The surface covered by the binder was an exposed β-strand edge on a bacterial DUF7718 domain-containing protein. It offered free backbone hydrogen-bonding groups and a run of largely hydrophobic side chains, bordered by charged residues. The binder, a 91-residue minibinder, paired its second strand with this edge and laid its first helix alongside.

Target sequence: MTEKQYLILLDIDARKRHWHSTEARKVTKFVVQLEVRTGGTWKEVIRYDCAHDYAHKDCYDINGQCRKINLYIDYGAALTLADDDINENWEIYKEKFLKGEFP

Starting binder sequence: MTPMTRDEFKAIVAEMVEEMLGADKVAPVLEELDAALAKIPKGGDLRVTIHKEDDDDDDVLFAVRVEEDGSLVRLPVDGSGYTDATIRVPN

Here is the predicted structure of the unmutated complex.
Amino acid sequence: MTEKQYLILLDIDARKRHWHSTEARKVTKFVVQLEVRTGGTWKEVIRYDCAHDYAHKDCYDINGQCRKINLYIDYGAALTLADDDINENWEIYKEKFLKGEFP
Amino acid sequence: MTPMTRDEFKAIVAEMVEEMLGADKVAPVLEELDAALAKIPKGGDLRVTIHKEDDDDDDVLFAVRVEEDGSLVRLPVDGSGYTDATIRVPN
């Protein structure tokens, strides 16, 4: 089992977290997550992961309530989608989150 | 993008380095970051990758433009035309 995690700074108050594990050359778990700093701590805003053996996108409001969207794609495609989505849309997601909306 | 002072930027990098690599790595990373920034002309773009010496995987990534007033503006890490700096820290 191999795990790695890294952080990419998107702005002073926004970052993307990437985490995954591999067994026998296969991605077995992943997280790609947009985090926003408010109130002195980093909050989850958008989280792509594969918990429960399928890829999904979780959208959080500022109170921690979650809306889940199932993704009907393999984990490799889900990783690429997650990176592209957050890279392209993180500003909009941050703005909605800080206004108290779901991203 | 929101301009950052160098002190603001270094504080964010320090937090990420401490989180990902450990508190004892912060000072040497900031020292190397200062050196990398000093080589960048105003208007120039820098991409930095920070990782442990024995690990080829990136642990912290960012890109910034050095503005005329010395402030920094965040850039996408997947852009082109950047000066690249790799900061390797001891395990």
């Amino acid at each position: 089992m191999t795990e790695k995690q890294y952080l990419i700074l998107l702005d002073i108050d926004a970052r993307k977290r990437h985490w995954h594990s591999t067994e026998a050359r296969k991605v077995t778990k992943f997280v790609v997550q947009l985090e926003v700093r408010t109130g002195g701590t980093w909050k989850e805003v958008i989280r792509y992961d594969c918990a429960h053996d399928y890829a999904h996108k979780d959208c959080y409001d500022i109170n921690g309530q979650c809306r889940k969207i199932n993704l009907y794609i393999d984990y490799g495609a889900a990783l690429t989608l997650a990176d592209d989505d957050i890279n392209e849309n993180w500003e909009i997601y941050k703005e909605k989150f800080l206004k108290g909306e779901f991203p | 993008m929101t301009p950052m002072t160098r002190d603001e930027f270094k504080a964010i990098v320090a937090e990420m380095v401490e989180e990902m690599l450990g508190a004892d790595k912060v000072a040497p990373v900031l020292e190397e970051l200062d050196a990398a920034l000093a080589k960048i002309p105003k208007g120039g773009d820098l991409r930095v990758t920070i990782h442990k010496e024995d690990d080829d995987d990136d642990d912290v990534l960012f890109a910034v433009r050095v503005e005329e007033d010395g402030s920094l503006v965040r850039l996408p890490v997947d852009g082109s035309g950047y000066t690249d700096a790799t900061i390797r820290v001891p395990n």

All structures and outcomes here were computed rather than measured, each effect coming from a comparison of scores for predicted interfaces. Every mutant was made from, and judged against, the best design so far, called the template.

The first mutant carried D78K, in a binder loop where Asp78 had no steady contact with the target. It scored about level with the template and was set aside. Lys78 only grazed the target's Asn87, so the charge reversal probably lay too far out to matter.

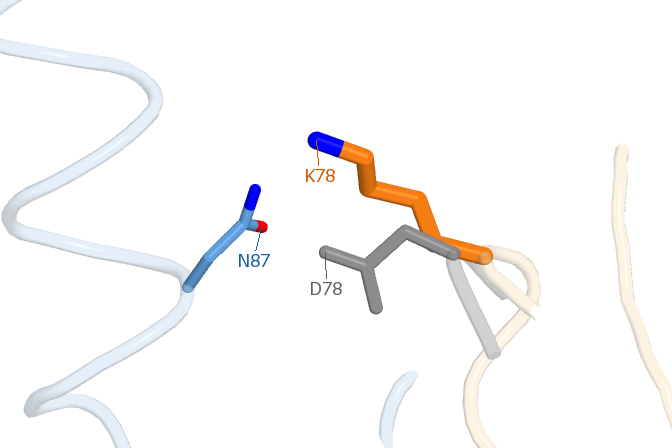
D78K is shown near target Asn87, with the old side chain in gray, the new one in orange and the target residue in blue. Throughout, dashed lines are the polar contacts of just the one model drawn; some don't hold up in repeat predictions, and the text doesn't count them.

R74T changed the binder's third strand, where Arg74 lay against target Leu10 and Asp11 and hydrogen-bonded to the Leu10 backbone. This mutant was far superior by the score and became the template. Thr74 kept those contacts and added target Leu9, while the binder's Met1 and Thr2 engaged Asp11. A short, β-branched side chain suits a strand, and it may also have left room for the binder's N-terminus to settle on the target.

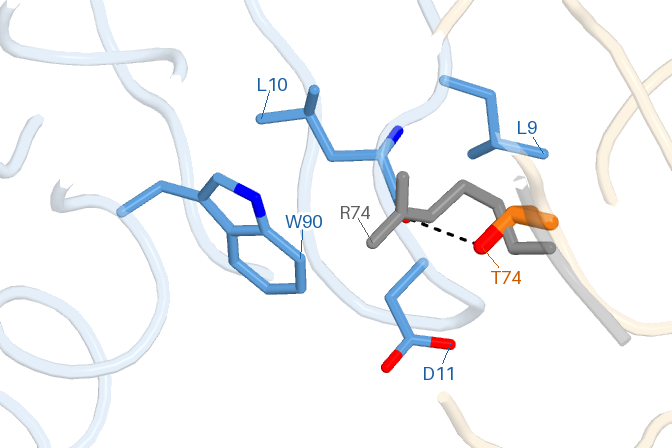
R74T is shown with target Leu9, Leu10, Asp11 and Trp90.

In the binder's second strand, D59A replaced an aspartate whose backbone paired with target Gln5 and Leu7. The score rated it superior, and it was carried forward. Ala59 preserved the pairing and packed against target Tyr6. Nearby, binder Asp56 and Asp57 gained salt bridges to target Lys4, and binder Leu61 shifted from target Ile8 to Tyr6. A methyl group was probably easier to bury beside an aromatic ring than a carboxylate, which is costly to strip of water.

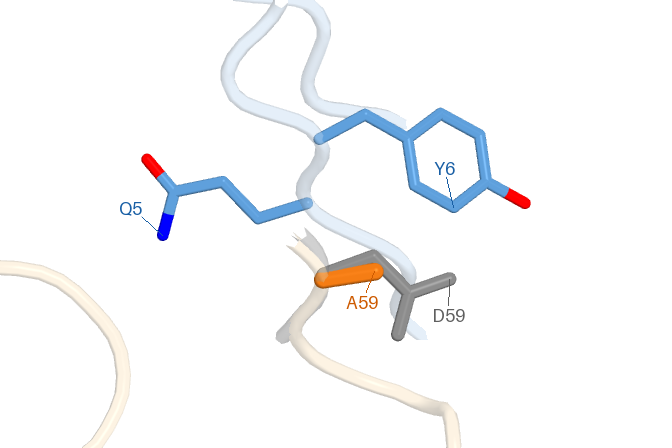
D59A is shown with target Gln5 and Tyr6.

D78N removed the charge from the binder's loop residue Asp78, which now brushed target Asn87. The score hardly moved, and the template stood. Asn78 made the same faint contact, again suggesting a peripheral position.

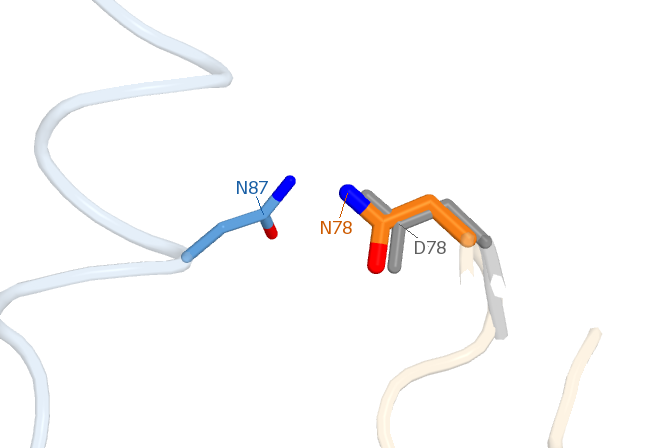
D78N is shown beside target Asn87.

T74R put arginine back where the binder's Thr74 packed against target Leu9 and Leu10 and bonded to the Leu10 backbone. The result was far inferior by the score, so threonine stayed. Arg74 kept the hydrogen bond and touched Leu10 and Asp11, but not Leu9, and binder Met1 and Thr2 let go of Asp11. New packing by binder Leu61 and Phe62 did not compensate. This supported the idea that the long side chain competed with the N-terminus.

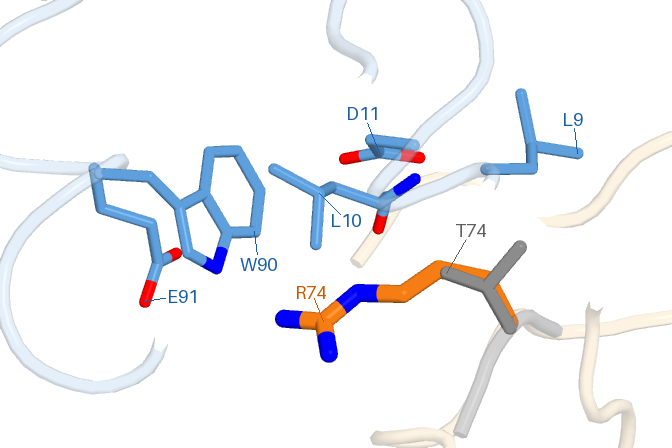
T74R is shown with target Leu9, Leu10, Asp11, Trp90 and Glu91.

On the binder's first helix, M20Y replaced a methionine that stretched across target Gln5, Tyr6 and Leu7. By the score, the mutant was far inferior, and it was dropped. Tyr20 packed only against Gln5 and hydrogen-bonded to its backbone. The binder also lost the Asp56 salt bridge to Lys4, and its Leu61 moved from Tyr6 to Ile8. A rigid ring apparently could not follow the strand's surface as flexible methionine had.

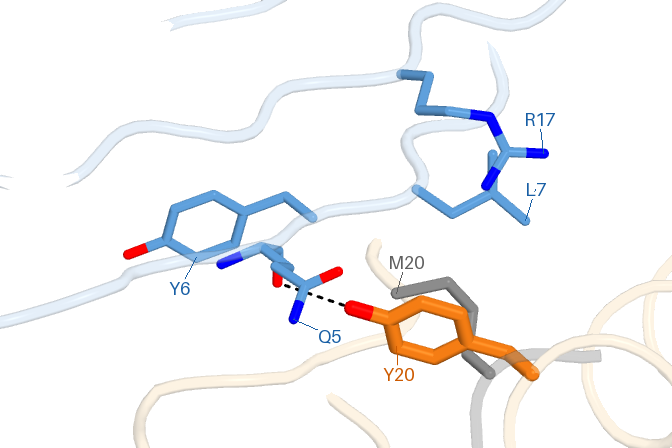
M20Y is shown with target Gln5, Tyr6, Leu7 and Arg17.

One helical turn away, M16L altered a binder residue resting on target Leu7 and Leu9. The mutant was comparable by the score and was not kept. Leu16 held both contacts and also reached target Arg15, so a hydrophobic side chain of similar size seemed to serve equally well.

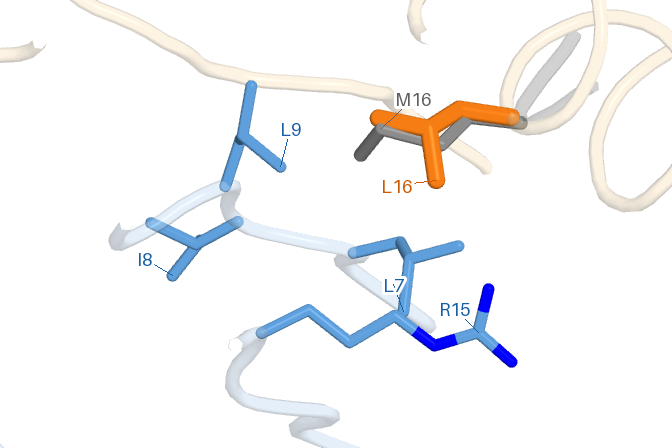
M16L is shown with target Leu7, Ile8, Leu9 and Arg15.

The next mutant combined E19V and L61S. The binder's helical Glu19 formed salt bridges with target Arg15 and Arg17, while its strand residue Leu61 touched Tyr6 and paired with the backbone of Leu7 and Leu9. The score was essentially unchanged, as was the template. Val19 barely reached Arg17, but Ser61 retained the backbone hydrogen bonds. Unless the substitutions offset each other, neither the salt bridges nor the leucine side chain contributed much.

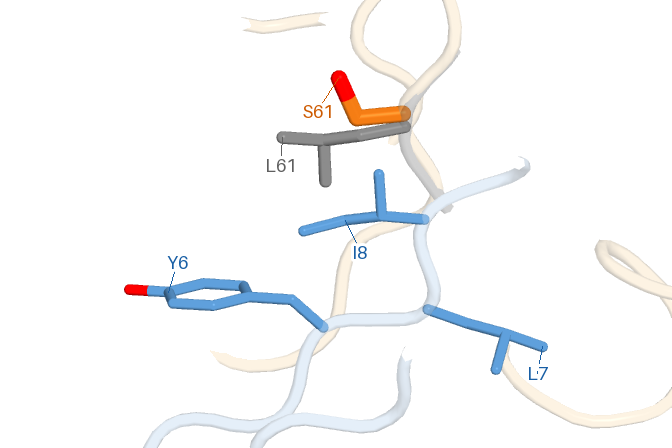
L61S is shown with target Tyr6, Leu7 and Ile8.

E15Q neutralized a glutamate on the binder's helix that was salt-bridged to target Arg37. It proved neither superior nor inferior, and Glu15 remained. Gln15 only skimmed target Arg37 and Trp42, while binder Phe62 gained contact with target Leu9. Exposed ion pairs often yield little because water competes for both partners, which may have been the case here.

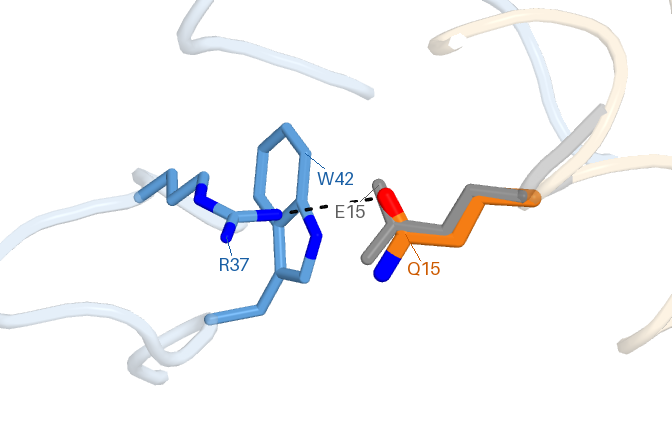
E15Q is shown with target Arg37 and Trp42.

L61F and T74N were then made together, at binder strand positions where Leu61 touched target Tyr6 and Thr74 touched Leu9 and Leu10. The pair roughly matched the template's score and was not adopted. Phe61 kept the strand pairing and covered both Tyr6 and Ile8. Asn74 packed against Leu9, Leu10 and Asp11 without threonine's hydrogen bond. The combination appeared to fit, although this result could not separate the two effects.

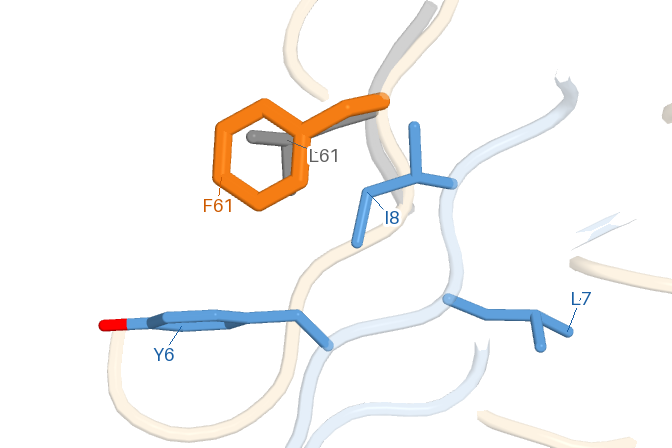
L61F is shown with target Tyr6, Leu7 and Ile8.

Another double mutant joined M1N with D58I. At the binder's N-terminus, Met1 lay on target Asp11 and Trp90, and in its second strand Asp58 made slight contact with Gln5. This mutant was superior by the score, and both substitutions entered the template. Asn1 kept methionine's partners and added a hydrogen bond to the target's Leu10 backbone, while Ile58 packed against Gln5. Binder Leu61 regained target Ile8, though Asp56 lost its salt bridge to target Lys4. The gain could have come from the new hydrogen bond, from isoleucine's packing and preference for strands, or from both.

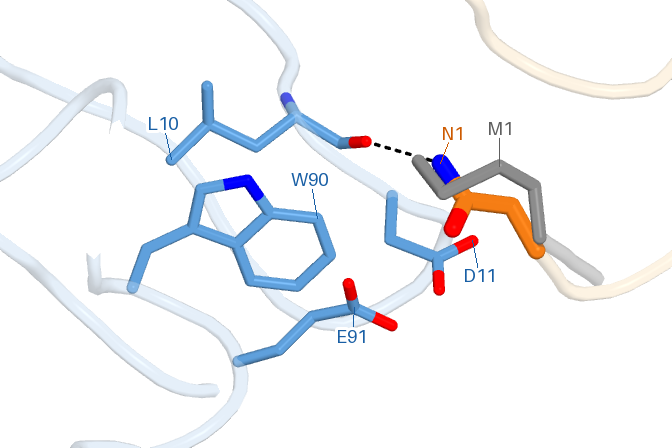
M1N is shown with target Leu10, Asp11, Trp90 and Glu91.

T74V exchanged a hydroxyl for a methyl on the binder's Thr74, which contacted target Leu9, Leu10 and Asp11 and bonded to the Leu10 backbone. The two designs scored alike, and threonine was retained. Val74 lost the hydrogen bond but kept all the packing, implying that compact shape mattered more here than the hydroxyl.

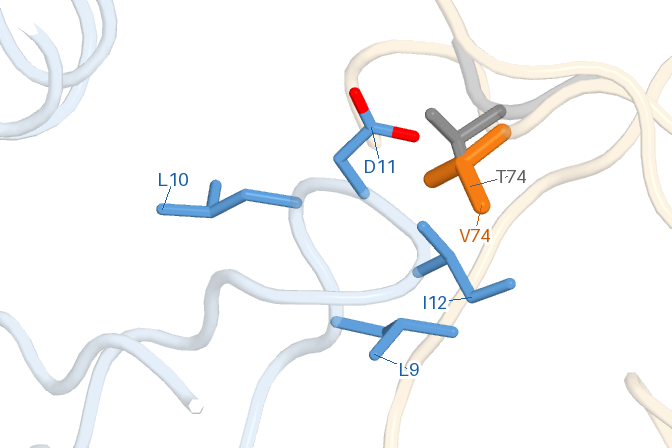
T74V is shown with target Leu9, Leu10, Asp11 and Ile12.

L61F was next made alone, with the binder's Leu61 now resting on target Tyr6 and Ile8. It came out far inferior by the score and was discarded. Phe61 kept its backbone pairing and Ile8 but lost Tyr6. Binder Asp57 and Ile58 lost their hold on target Gln5, as did Met16 on target Ile8. The larger ring may have disturbed the seating of the strand in this setting. Since it had been tolerated alongside T74N in the earlier template, its cost seemed to depend on the surrounding residues.

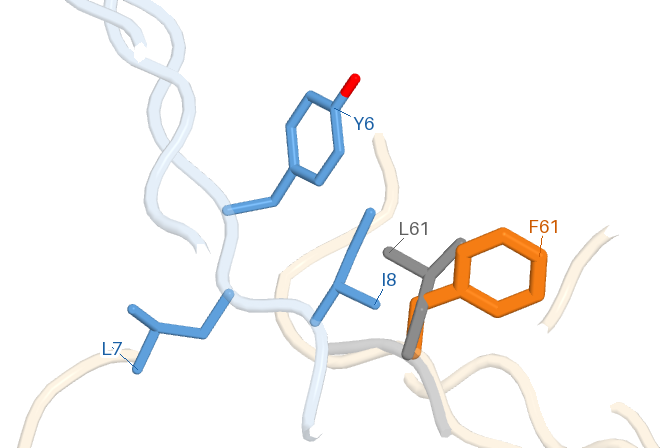
L61F is shown beside target Tyr6, Leu7 and Ile8.

I12G and F62M changed the binder's helix and second strand together. Binder Ile12 packed against the target's Leu9 and Ile12, and binder Phe62 also touched Leu9. The score placed this mutant as far inferior, leaving the template in place. Met62 still reached Leu9, but Gly12 had no steady contact, and binder Met16 lost target Ile8 while Asp57 and Ile58 lost their contacts with target Gln5. Glycine both removes packing and destabilizes helices, making it the likelier cause, though it was not tested alone.

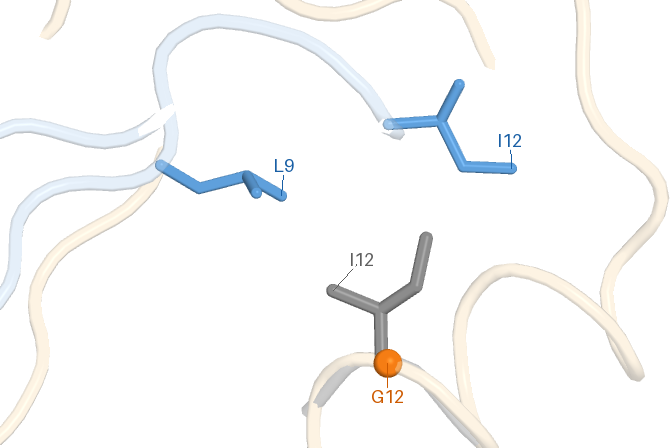
I12G is shown with the target's Leu9 and Ile12.

E8D and E19L both lay on the binder's helix, where Glu8 grazed target Ile12 and Glu19 paired with Arg15 and Arg17. No real difference appeared in the score, and neither was kept. Asp8 made no stable contact, and Leu19 only brushed target Leu7, Arg15 and Arg17. Once more, the salt bridges looked dispensable.

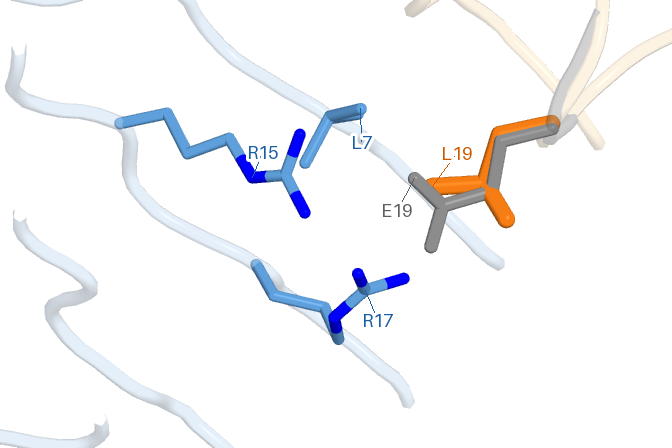
E19L is shown with target Leu7, Arg15 and Arg17.

E8Q was paired with T74R, altering the binder's Glu8, at the fringe of target Ile12, and its Thr74, seated on Leu9, Leu10 and Asp11. The mutant was inferior by the score and went no further. Gln8 packed against target Ile12. Arg74 kept the backbone hydrogen bond, touched Leu10, Asp11 and Trp90, and formed salt bridges with Asp11 and Glu91. However, it missed Leu9, and binder Asn1 lost its contacts with Leu10, Asp11 and Trp90. Given the earlier single substitution, arginine was probably responsible, gaining its contacts at the N-terminus's expense.

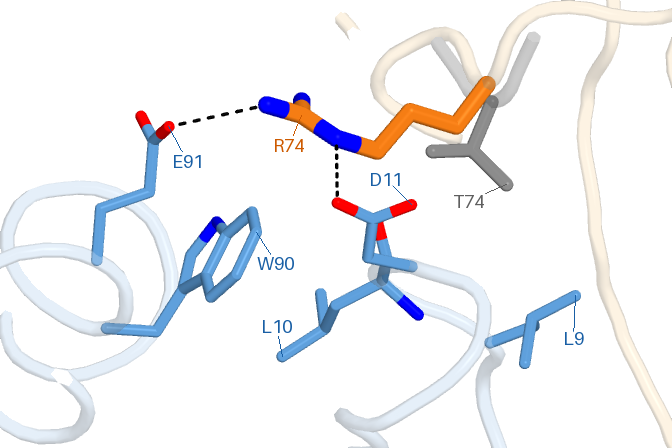
T74R is shown among target Leu9, Leu10, Asp11, Trp90 and Glu91.

On its own, E19L replaced the binder glutamate that bridged target Arg15 and Arg17. It was on a par with the template, which kept Glu19. Leu19 made only glancing contact with those arginines and target Leu7. With no second substitution to mask a loss, this was the clearest sign that these salt bridges added little to predicted binding.

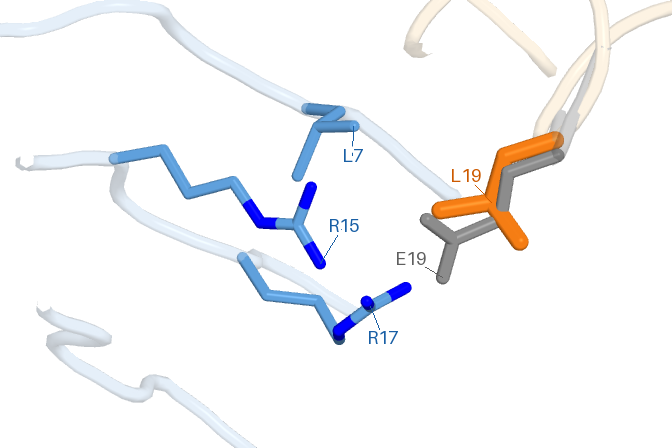
E19L is shown beside target Leu7, Arg15 and Arg17.

V77L enlarged a binder loop residue that leaned on target Ile8. The score stayed about the same, and valine was kept. Leu77 touched the same residue, so its extra carbon apparently found nothing more to cover.

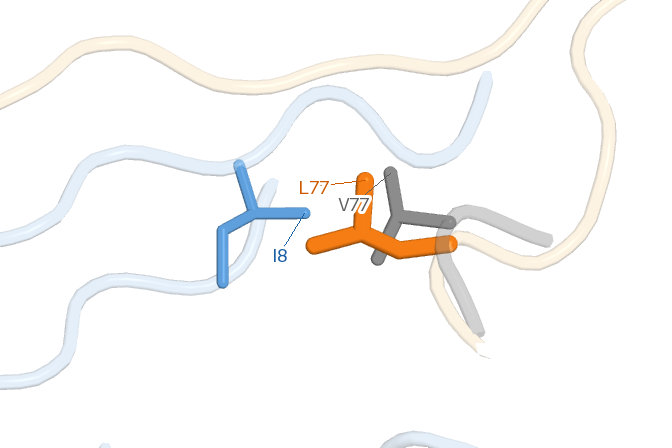
V77L is shown with target Ile8.

The best design overall carried M1N, D58I, D59A and R74T. It was far superior to the start by the score, and its interface was predicted with confidence.

Final binder sequence: NTPMTRDEFKAIVAEMVEEMLGADKVAPVLEELDAALAKIPKGGDLRVTIHKEDDDDIAVLFAVRVEEDGSLVTLPVDGSGYTDATIRVPN

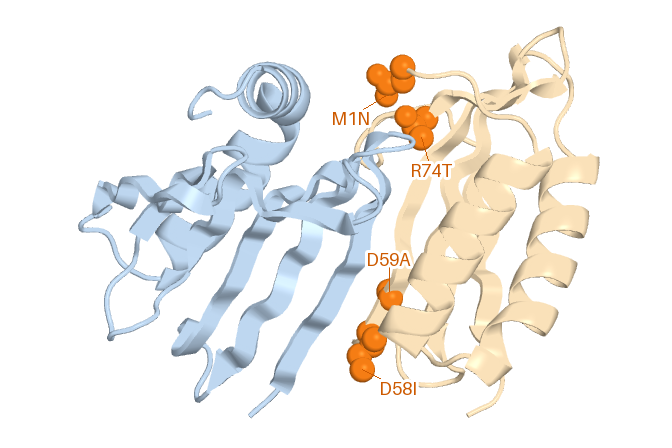
The whole final complex is shown with the target in pale blue, the binder in pale orange and the side chains that differ from the start as orange spheres.

Against this target, the predictions favored a binder strand whose backbone, at positions 57, 59 and 61, paired with target Gln5, Leu7 and Leu9. Alanine was preferred to aspartate at 59, and isoleucine at 58 was favored together with asparagine at 1. Position 61 accepted leucine or, in a double mutant, serine. Beside the strand, the favored designs covered target residues Gln5 to Leu9 and Ile12 with hydrophobic helix side chains: isoleucine at 12, methionine or leucine at 16, and methionine at 20. Binder position 74 called for a compact residue, such as threonine or valine, that reached target Leu9 and left Asp11 accessible to the binder's N-terminus.

The predictions disfavored arginine at 74, tyrosine at 20 and probably glycine at 12, and made phenylalanine at 61 a risk. They were largely indifferent to the salt bridges from binder positions 15 and 19 and to the loop substitutions tried at 77 and 78. What they favored most was close packing around an undisturbed strand pairing.